User: The target is a bacterial dimethyladenosine transferase.

Target sequence: MSASDVSASTTVSAPPDVVFAILADPRQHARIDGSGTVRDAVDGPERLELGSTFGMNMKIGAPYRTKNRVVEYDANRLIAWRHFGTHRWRYELEPVDGGTRVTETWDLSHCNAPTKLVYGLLGYPKRHQKGIEQTLVKLKAAAEQDAAKA

Starting minibinder: SNDDDGGDLSERERQDRIFQILVYRALRLVAALRRQARENGGVVDPKDAAALMETIRRLAPHMQ

This is the structural model for those sequences.
Amino acid sequence: MSASDVSASTTVSAPPDVVFAILADPRQHARIDGSGTVRDAVDGPERLELGSTFGMNMKIGAPYRTKNRVVEYDANRLIAWRHFGTHRWRYELEPVDGGTRVTETWDLSHCNAPTKLVYGLLGYPKRHQKGIEQTLVKLKAAAEQDAAKA
Amino acid sequence: SNDDDGGDLSERERQDRIFQILVYRALRLVAALRRQARENGGVVDPKDAAALMETIRRLAPHMQ
């Protein structure tokens, strides 16, 4: 059973620039991580832009590190990165009355068919659906907290 | 910085290649184990089962 893109959305009571500042700061990723695998940032600029790289300490049973590269970017609207796999993690922000609609996508459009098949066989779509939903809950709380301090 | 460093590109290309090797290995092992189970009444070669488990372990960082 081959895998396909997975996404979810939430509405955040904060302006897009507040939400984006969290996403564009590698040191904030552990604060919002819903997967339970992100530990802390190894390196990266204070604010990500197109082509930025950033390292992340991770743990799935055993610890490991990823190197991520920002491959899609539009300030306050869109950011996506990839690491060793060919999938992308993408966030899209749309202004709405009273805040921002945030969509997180596990994007497989750059993956070949064998890769999608392995993702499906190993159950990653369901795992990532849960991780996305939990990340959006944490991102909403974090961004609303930051907006209240402004 | 937006400056593209050829060194990082080379390492990404190597990691992409490793990932694809592991993907195809997983598929071959799944196919082999399914064939063995079908032909041997559910009995599989424990070396192939162990190799699949190790391949899955190596894939996990790439698939997160």

Every structure and binding outcome here comes from computation rather than experiment.

What does M63->L do to the binder in the first round?

Advisor: Computed binding goes down sharply. M63, in the binder's second helix, lies against the target's V118, Y119 and Y124. Leucine keeps both tyrosines and the backbone hydrogen bond to the target's H128, but loses V118. Methionine's longer, unbranched chain probably fits this hydrophobic patch in a way leucine cannot. The starting design remains the parent.

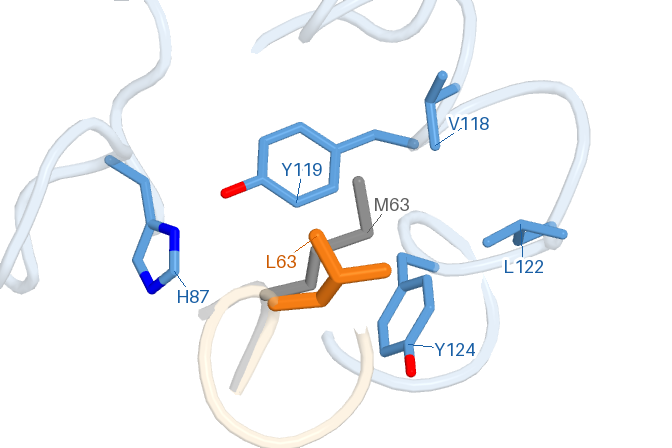
M63->L is shown with the old side chain in gray, the new one in orange, and target residues including V118, Y119 and Y124 in blue. In every panel, a dashed line is a polar contact in that particular model; the description keeps to bonds found in a majority of the models.

User: What about R12->E?

Advisor: Computed binding goes up. In the binder's first helix, R12 puts a positive charge close to the target's R69. Glutamate instead forms salt bridges with the target's R69 and R82, so the gain likely comes from turning repulsion into attraction. This design becomes the parent.

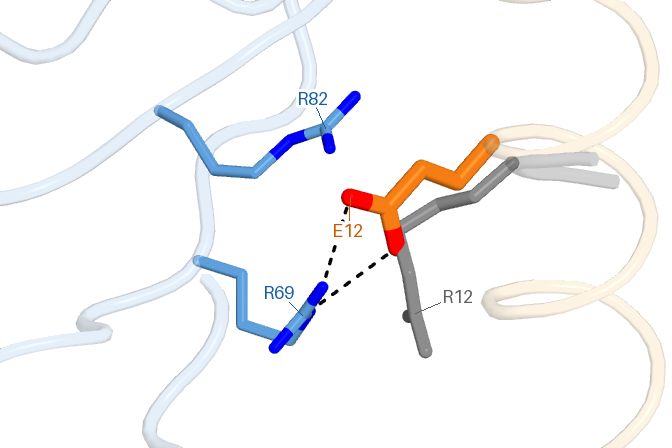
R12->E is shown beside the target's R69 and R82.

User: How does V23->A fare on that parent?

Advisor: It brings a large drop in computed binding. V23, in the first helix, nestles against the target's P114, T115 and V118, while alanine reaches only V118. Other binder residues adjust: F19 picks up the target's Y119, and M63 trades V118 for L122. The smaller side chain probably leaves this patch underfilled, so valine stays.

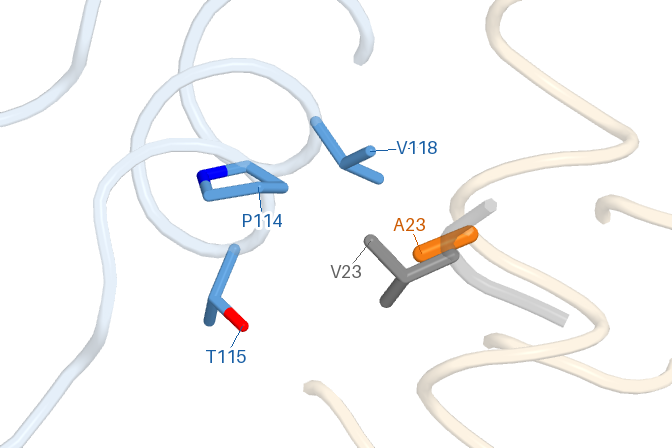
V23->A appears with the target's P114, T115 and V118.

User: And P61->I?

Advisor: Computed binding is about level. Either residue at this second-helix position rests against the target's Y64, suggesting that the contact does not require proline's ring. Elsewhere, the binder's L9 and E12 settle against the target's R69 and R82 respectively, and the binder's Q64 loses its backbone hydrogen bond to the target's H87. The parent keeps proline.

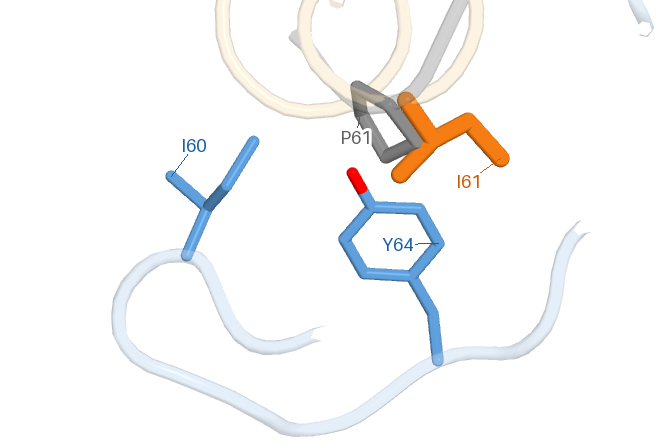
P61->I is drawn next to the target's I60 and Y64.

User: What happens with Q64->H?

Advisor: Computed binding goes down. Q64, the binder's terminal loop residue, touches the target's T37 and I60 and has backbone hydrogen bonds with H83, H87 and W89. Histidine gains the target's Y124 and H128 but gives up T37 and the bond to H87. Its rigid ring may suit the site less well than flexible glutamine, which is retained.

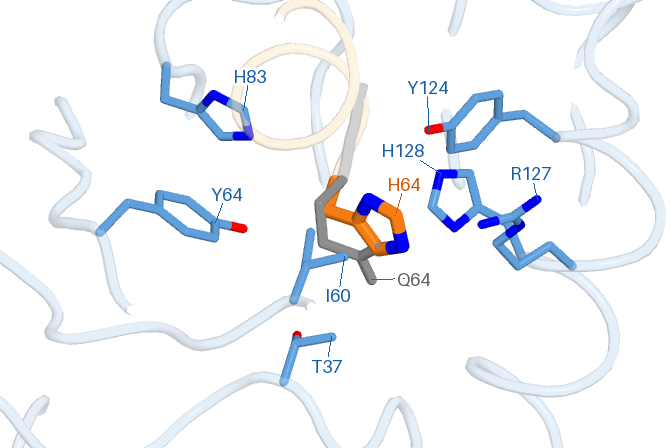
Q64->H is shown among target residues including T37, I60, H83, Y124 and H128.

User: What does the round with L59->Q show?

Advisor: Computed binding falls steeply. L59, in the second helix, only grazes the target's V118 and L122, and glutamine has no consistent target contact. The binder also shifts: its M63 loses the target's V118 and the hydrogen bond to H128, and its Q64 loses T37, although its I18 and F19 now meet the target's F84.

Leucine's own faint contacts do not explain so large a loss. It may help hold the helix in position, and it stays.

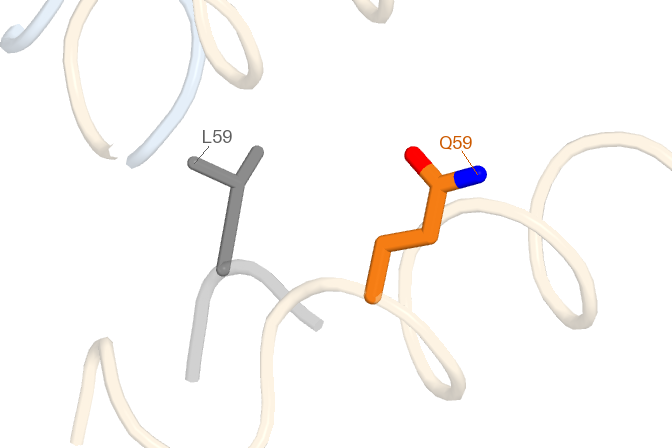
L59->Q is shown with the old binder laid onto the new pose and no target residue close enough to draw.

User: How about L27->K?

Advisor: Here computed binding goes down by a wide margin. L27, in the first helix, covers the target's P114, L117 and V118, whereas lysine keeps only L117. These nonpolar residues offer no partner for a charge, so they probably favor leucine's branched hydrocarbon chain. The parent is unchanged.

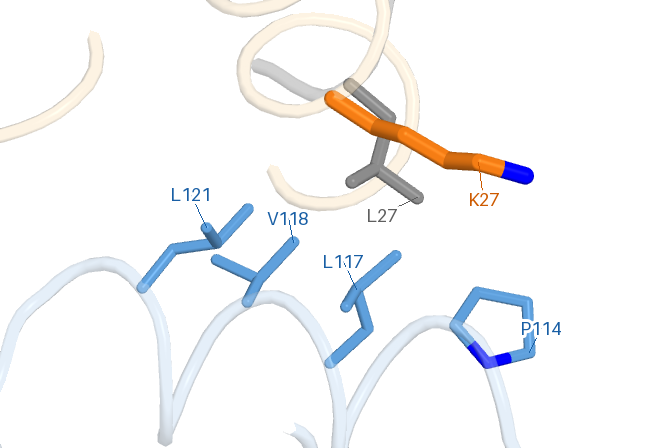
L27->K appears against the target's P114, L117, V118 and L121.

User: What does F19->M do?

Advisor: It sends computed binding up. F19, in the first helix, sits against the target's G85 and T115, while methionine reaches Y119 instead. The binder's L9 and E12 also settle against the target's R69 and R82, though they do so with P61->I too, without benefit. A flexible chain may fit this space more comfortably than a rigid ring. The parent now carries R12->E + F19->M.

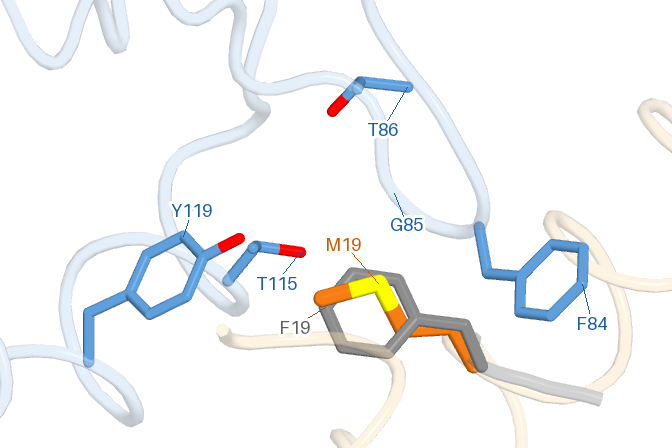
F19->M is drawn with target residues including G85, T115 and Y119.

User: What is the result of H62->Y?

Advisor: Computed binding hardly moves. H62, in the second helix, leans on the target's F84 and hydrogen-bonds to its backbone. Tyrosine keeps the packing without the bond, while the binder's M19 gains the target's G85 and its P61 gains F84. The extra packing may offset the missing bond. Histidine stays.

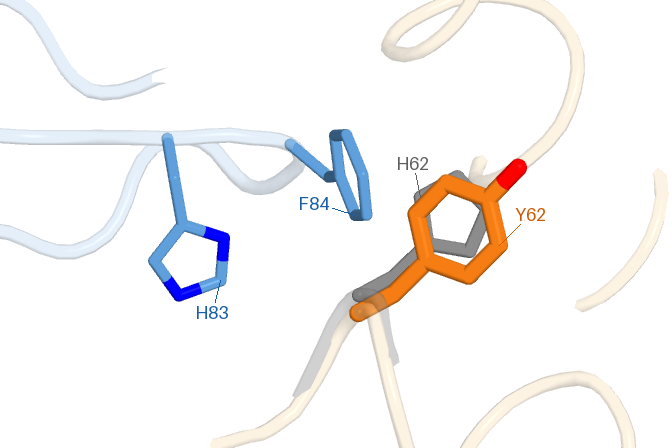
H62->Y is shown beside the target's H83 and F84.

User: And V23->I?

Advisor: There is little change in computed binding. Isoleucine meets the same target residues as valine, P114, T115 and V118, and the binder's M63 adds a contact with the target's L122. Together with the alanine result, this suggests that the site needs about valine's bulk and gains nothing from one more carbon. The parent keeps V23.

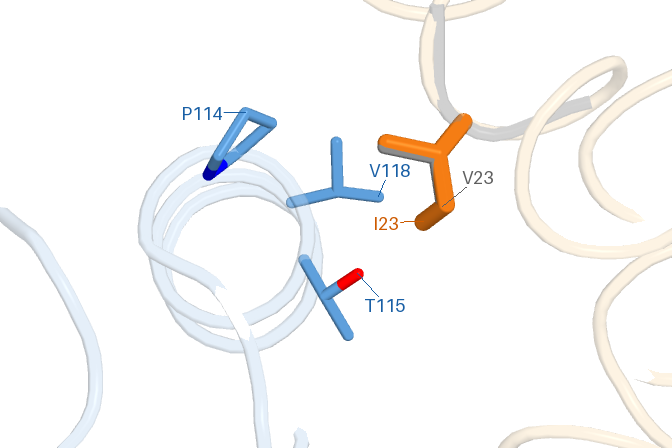
V23->I appears alongside the target's P114, T115 and V118.

User: How does H62->F compare with the parent?

Advisor: Computed binding comes out about the same. Like tyrosine, phenylalanine lies against the target's F84 without the backbone hydrogen bond. The binder's M19 gains the target's G85, and its L9 loses R69. All three rings appear to serve here, so the bond looks dispensable. This mutation is not carried forward.

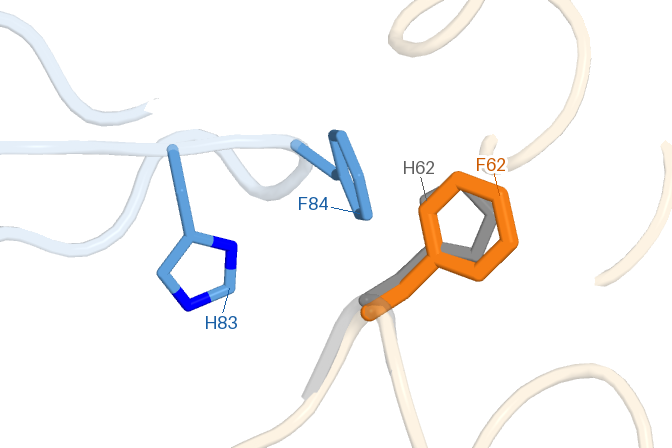
H62->F is drawn near the target's H83 and F84.

User: What about Q20->Y?

Advisor: Computed binding holds steady. Q20, in the first helix, hydrogen-bonds to the target's N112 and T115, while tyrosine merely brushes those residues and T86. The binder's M19 also loses the target's Y119. The contacts do not explain why these losses cost so little, but neither the bonds nor the Y119 contact seems essential. Q20 remains.

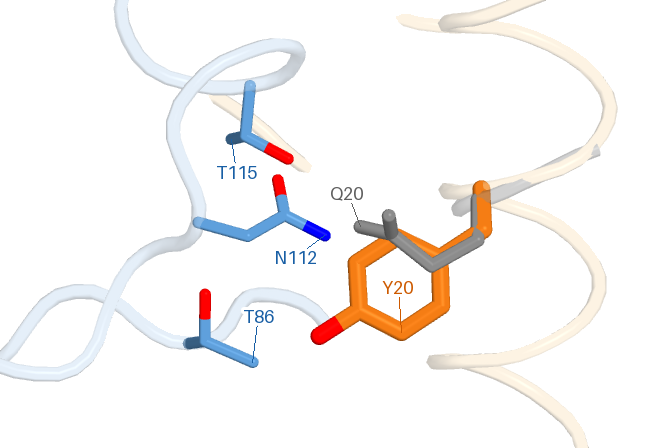
Q20->Y is shown with the target's T86, N112 and T115.

User: What comes of L9->D?

Advisor: It leaves computed binding essentially unchanged. L9, early in the first helix, rests against the target's R69. Aspartate makes only slight contact with that arginine and forms no salt bridge. An acid near a positive residue probably needs the right reach and direction to help. Leucine stays.

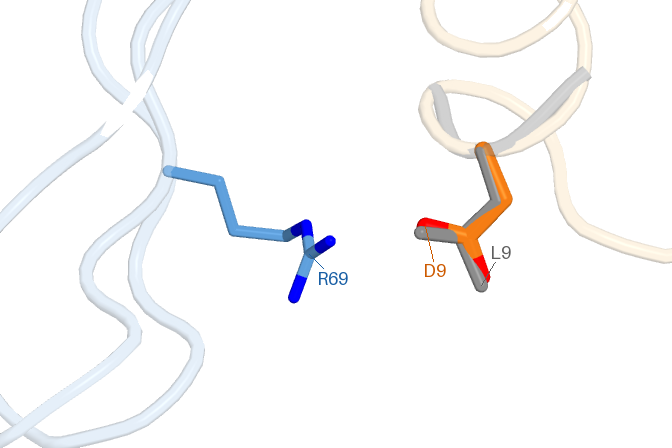
L9->D appears next to the target's R69.

User: What does E12->R do in this parent?

Advisor: Computed binding goes down. Restoring arginine removes the salt bridges to the target's R69 and R82 and again places a like charge near R69. The binder's L9 loses its contact with R69 as well. With either F19 or M19 in the binder, glutamate is thus favored over arginine, which supports the charge explanation. E12 is kept.

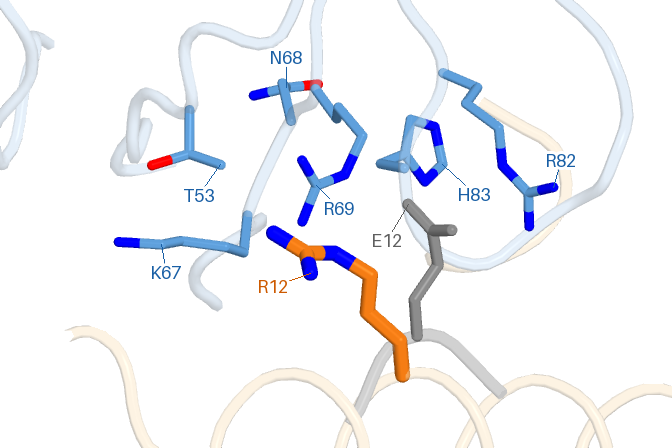
E12->R is drawn among target residues including K67, R69 and R82.

User: How does the Y24->L round go?

Advisor: No real difference appears in computed binding. Both side chains at this first-helix position touch the target's P114, so a nonpolar surface seems sufficient, without tyrosine's ring or hydroxyl. The parent retains Y24.

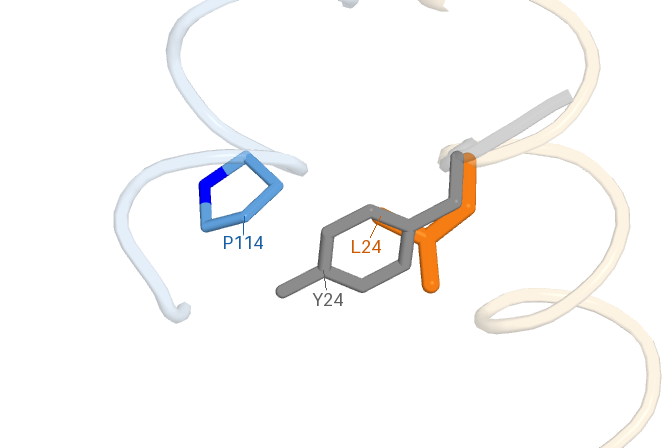
Y24->L is shown beside the target's P114.

User: And D16->Y?

Advisor: Computed binding stays roughly where it is. D16, in the first helix, forms a salt bridge with the target's R82, while tyrosine lies against G85 and T86 instead. The binder's M19 moves from the target's Y119 to T115, and its P61 gains a backbone hydrogen bond to H83. Meanwhile, the binder's H62 loses its bond to the target's F84, and its E12 loses packing against R82. The gains and losses may cancel, and D16 stays.

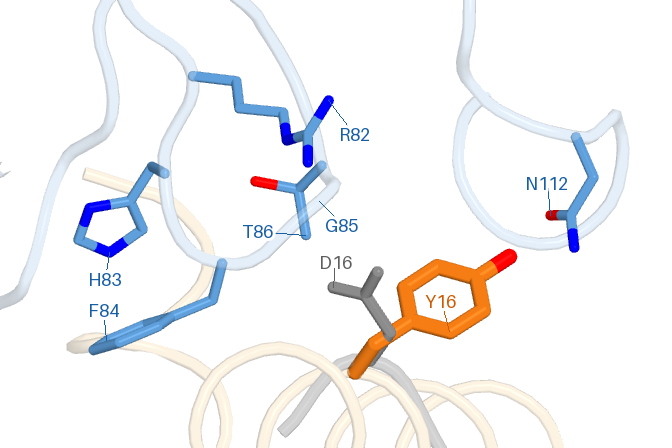
D16->Y appears with target residues including R82, G85 and T86.

User: Which design is best overall?

Advisor: It is the parent carrying R12->E + F19->M. Its computed binding is far above that of the starting design, and its interface is predicted with confidence.

Final sequence: SNDDDGGDLSEEERQDRIMQILVYRALRLVAALRRQARENGGVVDPKDAAALMETIRRLAPHMQ

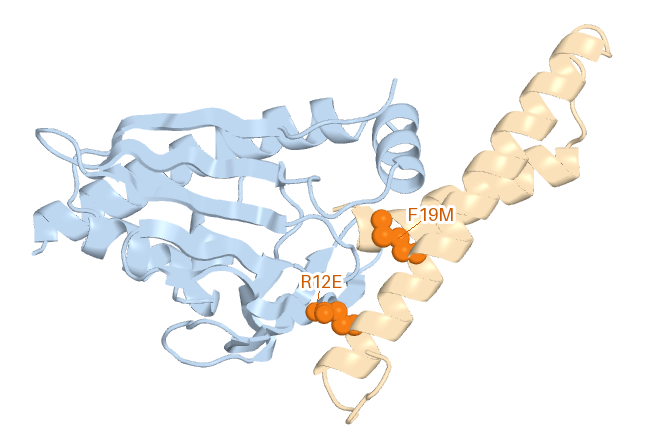
The whole final complex is shown with the target in pale blue, the binder in pale orange, and the side chains changed by R12->E + F19->M as orange spheres.

User: What does this target want from a binder?

Advisor: The predictions favor well-fitted hydrophobic side chains against the target's helical surface from P114 to Y124. On the binder, that means valine or isoleucine at 23, leucine at 27 and methionine at 63, with methionine preferred to phenylalanine at 19. Leucine is also favored at 59, perhaps for holding the pose.

Opposite the target's R69 and R82, they favor glutamate at binder position 12. The binder's D8 and D16 add salt bridges to the target's K67 and R82, though position 8 is untested and 16 also accepts tyrosine. At the binder's tail, glutamine is preferred at 64, while histidine, tyrosine or phenylalanine at 62 can meet the target's F84. Binder positions 9, 20, 24 and 61 each tolerate the one alternative tried.

The changes to avoid, according to the predictions, are arginine at 12, shrinking 23 to alanine, a charged lysine at 27, polar glutamine at 59, histidine at 64, and even the seemingly mild swap to leucine at 63.